A tyrosine on a helix of the target, a bacterial CoA-binding domain-containing protein, offers a binder both a ring to lie against and a hydrogen-bonding partner. The binder here is a nanobody, with each chain numbered sequentially. Every structure is predicted, and each effect comes from comparing computed interfaces, with nothing measured.

Target: MNSSKRVLIVGASDKPDRYAHKALVALRHHGHGVVLVHPRLKEIDGLPVHADISDVTEPVDTVTMYVSPAISSGLAEKFIALKPQRVIFNPGSENPELESQLAAAGIHPEEACTLVLLATGQF

Starting binder: QLQLVESGGGLVQAGGSLRLSCTASGSSDLMGWFRQGPGKEREFVAVILIDFSATYYVDSVKGRFTISRDNAKNTLYLQMNSLKSEDTAVYYCAAAGLGTMLFFDYWGKGTRVTVSS

Structure prediction before any mutation:
């Protein structure tokens, strides 16, 4: 409870077999707040969904990335404006150029699996 | 019911190497190794996310330990090199429950590793 964070899920999904949805469930189970972004969905698991990162007005501690480098390569300025403490790049989402841009802006890039971090007590 | 059986523990001199094995009776999306040293809490050592073959390590073992899996034998390995006295522990194989990956629900009995000076 003392380590509760507000976490933005980029690439959020309403499909239970997707890792992004498993992460949503796990983050809430571990007592974290979630903020969801998806271009078309309005709601996931009864939670509101923002159409774009620039619509997020809540302070965000951590971003967890579930989109490919092809998608995330255009998002650097949005993450810099959001000013999270860190961005976790889950398996398949690694983007060395974006990671470098974020580090230069004082945002910690972390190549990790959010589900692993939660399950091992390392989140 | 997933059953996990560890082997390969023993006494080894500092600087030496040891390979631990874990045979699983079924599959899991997330498997790994934990350890409990004398007077310490059980800690994560290494995990593998099976679908991506993605591996994660506690900082104290990075560059020294390698987790791997043999799909044909349904066997998880931990190659431990450049062993230090602080690596002395009971090592446990663990696996997450199918589907959710919320917790490591399945545990072996453990195999003891003792690193002597």
């Amino acid at each position: 409870m003392n380590s509760s964070k507000r976490v933005l899920i980029v690439g959020a999904s309403d499909k239970p077999d997707r890792y992004a949805h498993k992460a949503l469930v796990a983050l809430r189970h571990h007592g974290h707040g979630v903020v969801l972004v998806h271009p078309r969905l309005k709601e996931i698991d009864g939670l509101p969904v923002h159409a774009d990162i620039s619509d997020v007005t809540e302070p965000v501690d951590t971003v967890t990335m579930y989109v490919s480098p092809a998608i995330s390569s255009g998002l650097a300025e949005k993450f810099i404006a959001l000013k999270p403490q860190r961005v976790i790049f889950n398996p398949g989402s690694e983007n060395p150029e974006l990671e470098s841009q974020l580090a230069a802006a004082g945002i910690h890039p972390e190549e990790a699996c959010t589900l692993v971090l939660l399950a091992t007590g390392q989140f | 019911q997933l059953q996990l059986v560890e082997s390969g523990g023993g006494l080894v001199q500092a600087g030496g190497s040891l390979r631990l094995s874990c045979t699983a009776s079924g599959s899991s999306d997330l498997m790994g190794w934990f350890r409990q040293g004398p007077g310490k809490e059980r800690e994560f050592v290494a995990v593998i996310l099976i679908d991506f073959s993605a591996t994660y390590y506690v900082d104290s073992v990075k560059g020294r330990f390698t987790i791997s899996r043999d799909n044909a034998k349904n066997t998880l390995y931990l190659q431990m090199n450049s062993l230090k006295s602080e690596d002395t522990a009971v090592y446990y194989c663990a696996a997450a429950g199918l589907g959710t990956m919320l917790f490591f629900d399945y545990w072996g009995k453990g195999t003891r590793v003792t690193v002597s000076s």

That tyrosine is Y19, met at the outset by binder D51, F52 and M101. Binder L30, V47 and Y56 gather around target V116 on another helix, while binder L102 and F103 lie against target H29. Each variant is made from the template, the best design so far, and compared with it.

F103I leaves the nanobody a far weaker predicted binder, and is dropped. Binder F103 rests on target H29, but the isoleucine variant cannot be placed reliably, so its contacts offer no explanation. Branching next to the backbone may suit this loop poorly.

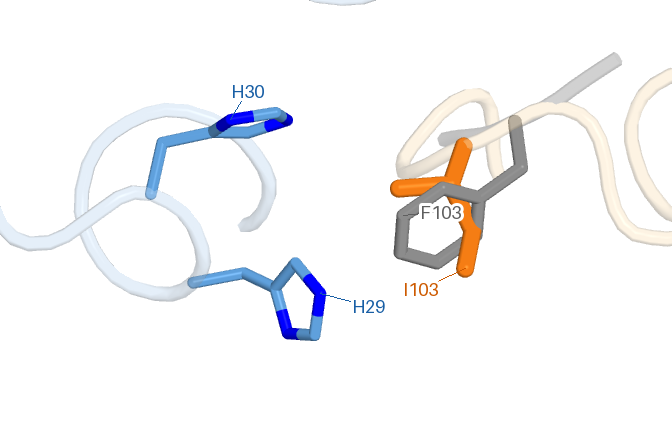
F103I near target H29 and H30, with the old side chain gray, the new one orange and target residues blue. Here and below, any dashes link polar atoms that lie close in one sampled model; only those that persist from model to model count as bonds in the text.

Next is A54R, which is predicted to bind more strongly than the template. The alanine only grazes target P91, whereas arginine lies along that loop proline and forms a salt bridge with target E94. Its length and positive charge probably both help. This variant becomes the template.

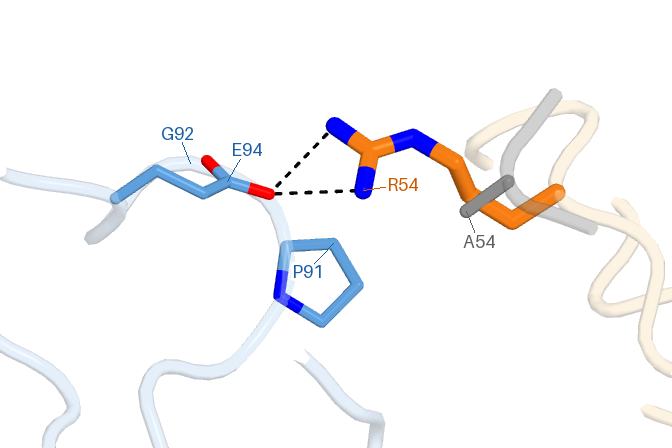
A54R with target P91, G92 and E94.

D29S and L30M, applied together, yield a tighter binder in the prediction. Serine gives up the aspartate's salt bridge to target K22 and only brushes Y19. Methionine settles against target V116 and A119, which the template's leucine scarcely reaches. Binder L49 also gains contact with target V116, and binder Y56 recovers a contact with target A112 that lapsed with A54R. Better nonpolar packing may outweigh the lost charge pair, though neither mutation can be credited alone. Both are carried forward.

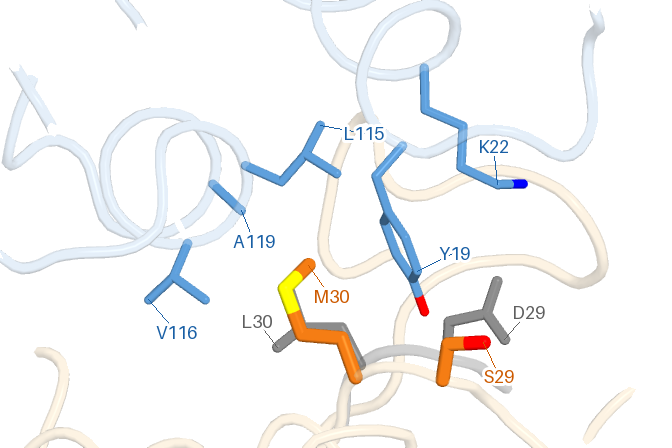
D29S and L30M with target Y19, K22, V116 and A119.

The binder is altered by F52Y, and its predicted grip stays about as it was. Either ring lies against target Y19 and P91, so the added hydroxyl seems to contribute little. The template keeps F52.

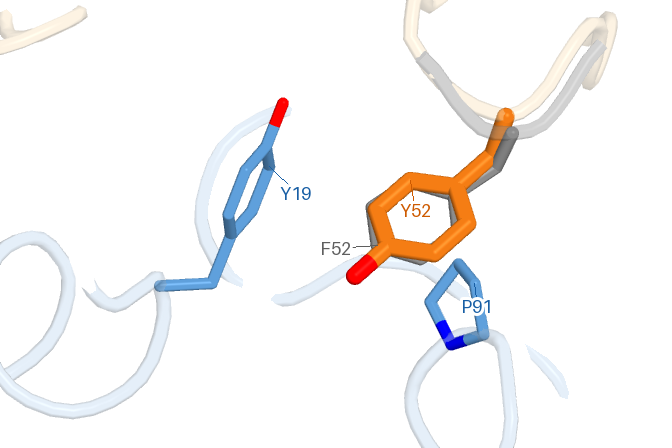
F52Y with target Y19 and P91.

The modelled interaction of the F104P variant loses much strength against the template. Binder F104 sits on target A119, whereas proline finds no lasting partner and the pose shifts. Binder M30 moves from target V116 and A119 to Y19 and L115, binder V47 leaves V116, and binder S29 gains a backbone hydrogen bond to Y19. Losing the ring or constraining the backbone could cause this displacement. F104 stays.

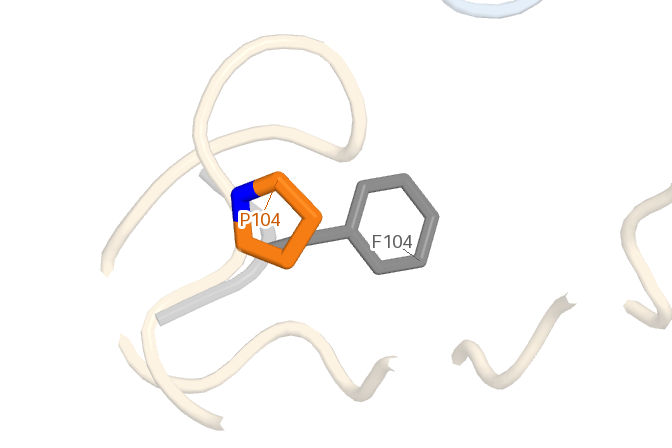
F104P, with the old binder laid onto the new pose.

Y56R makes for a much weaker computed binder, and is set aside. Tyrosine covers target A112, C113 and V116. Arginine turns instead to target L117 and Q122, hydrogen bonding with the latter, and binder V47 loses V116. The new polar contact seems a poor exchange for a ring over a nonpolar patch.

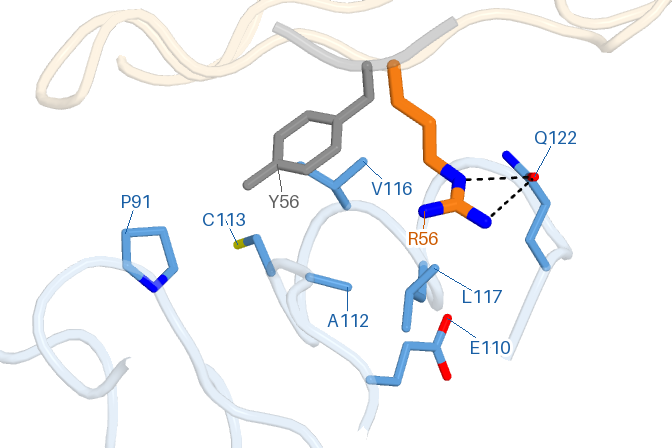
Y56R with target A112, C113, V116, L117 and Q122.

Consider D51F with T100Y: this variant is expected to bind far more weakly than the template. Phenylalanine loses the aspartate's hydrogen bond to target Y19 and hardly reaches that residue. Binder Y100 spreads over target H21, K22 and V25, where threonine only skims K22. The lost bond may outweigh the added packing, but the pair does not separate the effects. Neither mutation is kept.

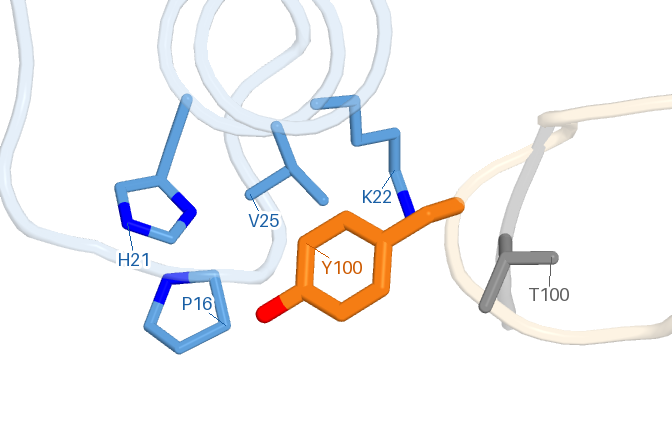
T100Y with target H21, K22 and V25.

Applying D51F with M101V yields a far looser predicted binder. In the template, binder D51 hydrogen bonds to target Y19, and binder M101 lies across Y19 and L115. The variant has no dependable pose, so a disturbed fit around Y19 is only an inference. The template is unchanged.

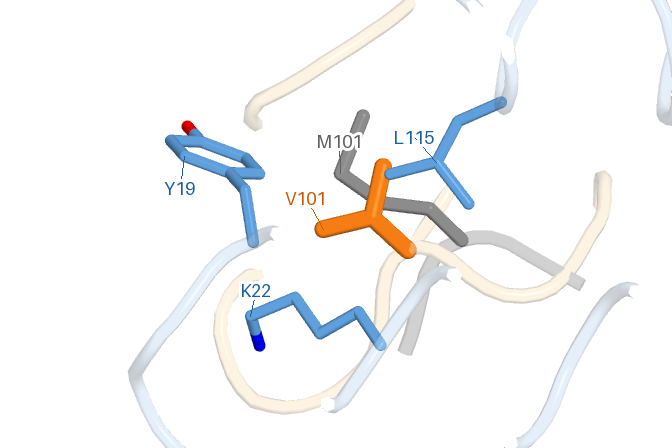
M101V with target Y19, K22 and L115.

When the binder is altered by L49Y and F103H, its modelled grip loosens greatly. Binder L49 ordinarily meets target C113 and V116, and binder F103 meets H29 and H30. Tyrosine might crowd the first patch, and histidine makes the second contact more polar, but the variant's placement is too uncertain to assign blame. Both are discarded.

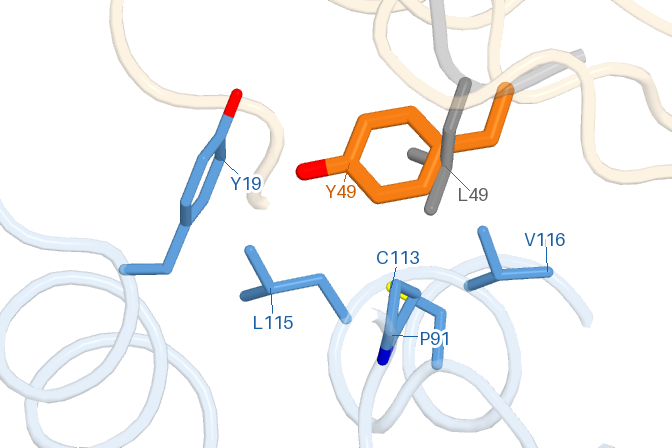
L49Y with target C113, L115 and V116.

The interaction made by the F103L variant loses predicted strength against the template. Leucine remains hydrophobic but only skirts target H29 and H30, where the ring rests. It may give up that packing with no compensating benefit to the loop, and it is not adopted.

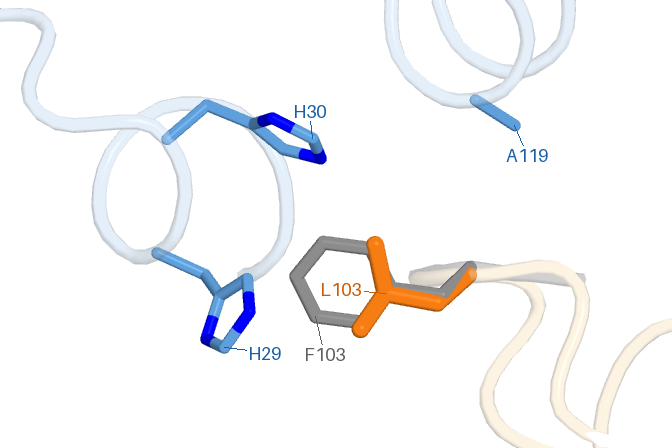
F103L with target H29, H30 and A119.

M101F leaves the nanobody a weaker binder in the computation. Phenylalanine retains methionine's contacts with target Y19 and L115 and adds K22, so the contacts alone do not explain the loss. A flexible chain perhaps fits here better than a rigid ring. M101 remains.

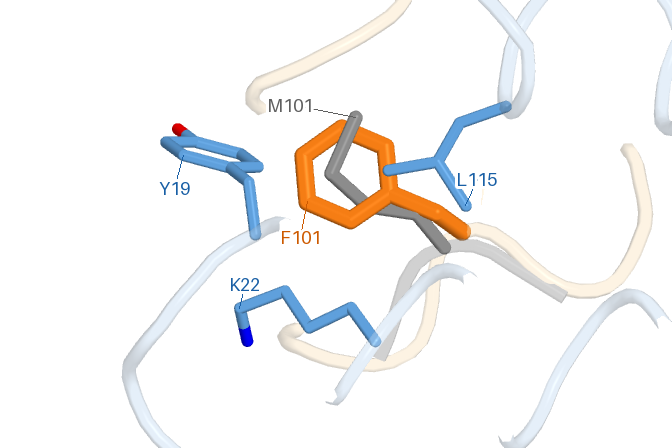
M101F with target Y19, K22 and L115.

Now take M30V, predicted to bind much more weakly than the template. Methionine reaches target V116 and A119, while valine holds no consistent contact, presumably because it is too short. The backbone hydrogen bond from binder L102 to target H30 also disappears. The template keeps M30.

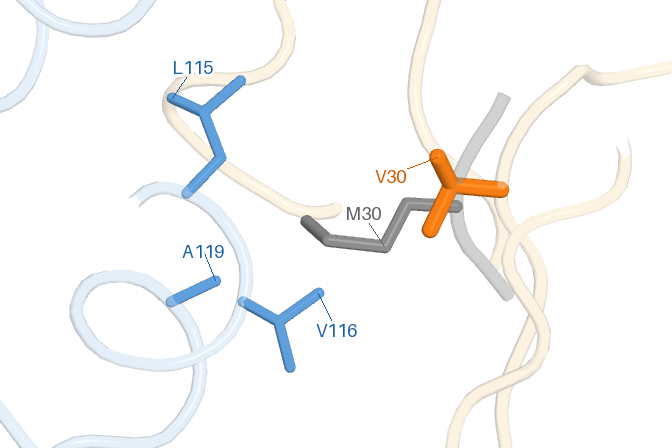
M30V with target L115, V116 and A119.

D51V, applied to the template, yields a far looser modelled binder and is rejected. Valine cannot replace the aspartate's hydrogen bond and merely brushes target Y19, while binder M30 loses target A119. This single mutation supports the inference that position 51 needs a polar partner for the tyrosine, in line with both D51F variants.

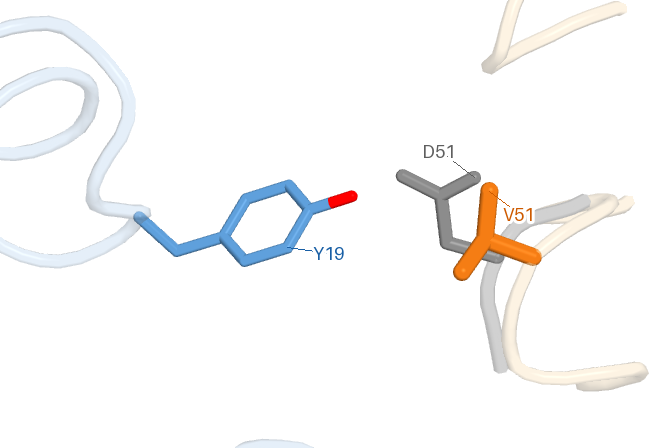
D51V with target Y19.

The binder is altered by Y56K, and its expected grip is sharply loosened. The ring covering target A112, C113 and V116 is gone, and no trustworthy pose emerges. As with arginine, a flexible, charged side chain appears ill suited to this surface. Y56 stays.

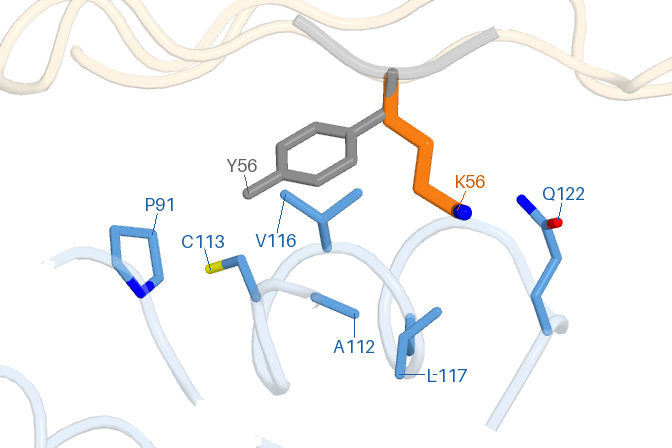
Y56K with target A112, C113 and V116.

The predicted interaction of the F103G variant gains strength over the template. Glycine surrenders the ring's contacts with target H29 and H30 and only grazes A119, but binder T100 now rests on target V25. The ring is thus dispensable. Glycine's backbone freedom may let the loop settle in a way that isoleucine and leucine cannot. This variant becomes the template.

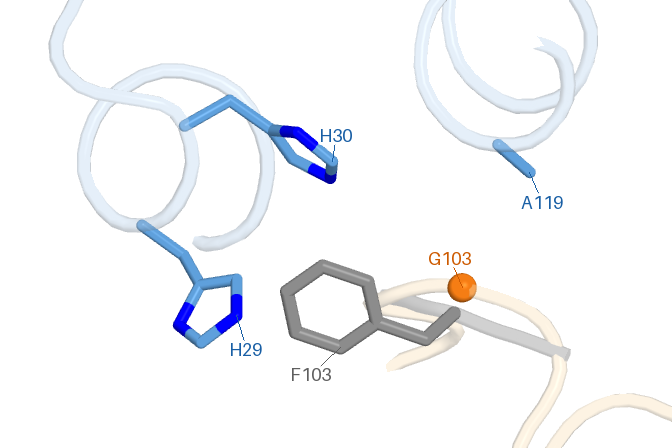
F103G with target H29, H30 and A119.

M30L with F104P leaves a far weaker predicted binder. Leucine falls almost out of reach of target V116 and A119, which methionine covers, although proline here preserves the phenylalanine's contact with A119. Binder V47 gains target T120, but binder Y56, T100 and M101 lose target C113, V25 and K22, respectively. Shorter reach and a constrained loop could both contribute, and neither mutation is kept.

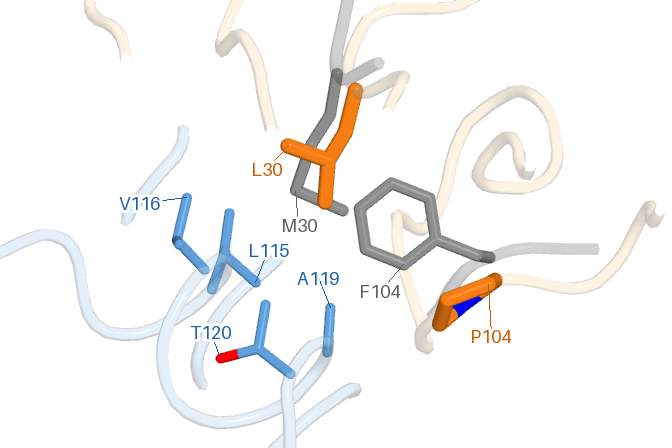
M30L and F104P with target L115, V116, A119 and T120.

The best design overall carries D29S, L30M, A54R and F103G. Its interface is modelled with confidence, and it is predicted to bind far better than the start.

Final binder: QLQLVESGGGLVQAGGSLRLSCTASGSSSMMGWFRQGPGKEREFVAVILIDFSRTYYVDSVKGRFTISRDNAKNTLYLQMNSLKSEDTAVYYCAAAGLGTMLGFDYWGKGTRVTVSS

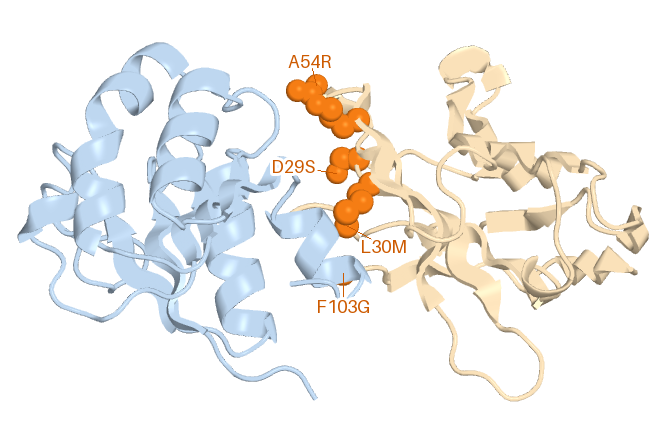
The whole final complex, with the target pale blue, the binder pale orange and side chains that differ from the start as orange spheres.

For this target, the predictions favor a binder that surrounds Y19 with a hydrogen-bonding aspartate at 51, an aromatic ring at 52 and a flexible methionine at 101. Over the target's nonpolar stretch from A112 to A119, they favor methionine at binder position 30, tyrosine at 56 and phenylalanine at 104, supported by binder V47 and L49. Arginine at 54 suits the target loop bearing P91 and E94. Glycine is preferred at 103, leaving binder T100 and L102 to cover the helix around target V25.

The changes to avoid, by the same predictions, are a hydrophobic residue at binder position 51, a positive charge at 56, a short branched side chain at 30, phenylalanine at 101, isoleucine or leucine at 103, and proline at 104.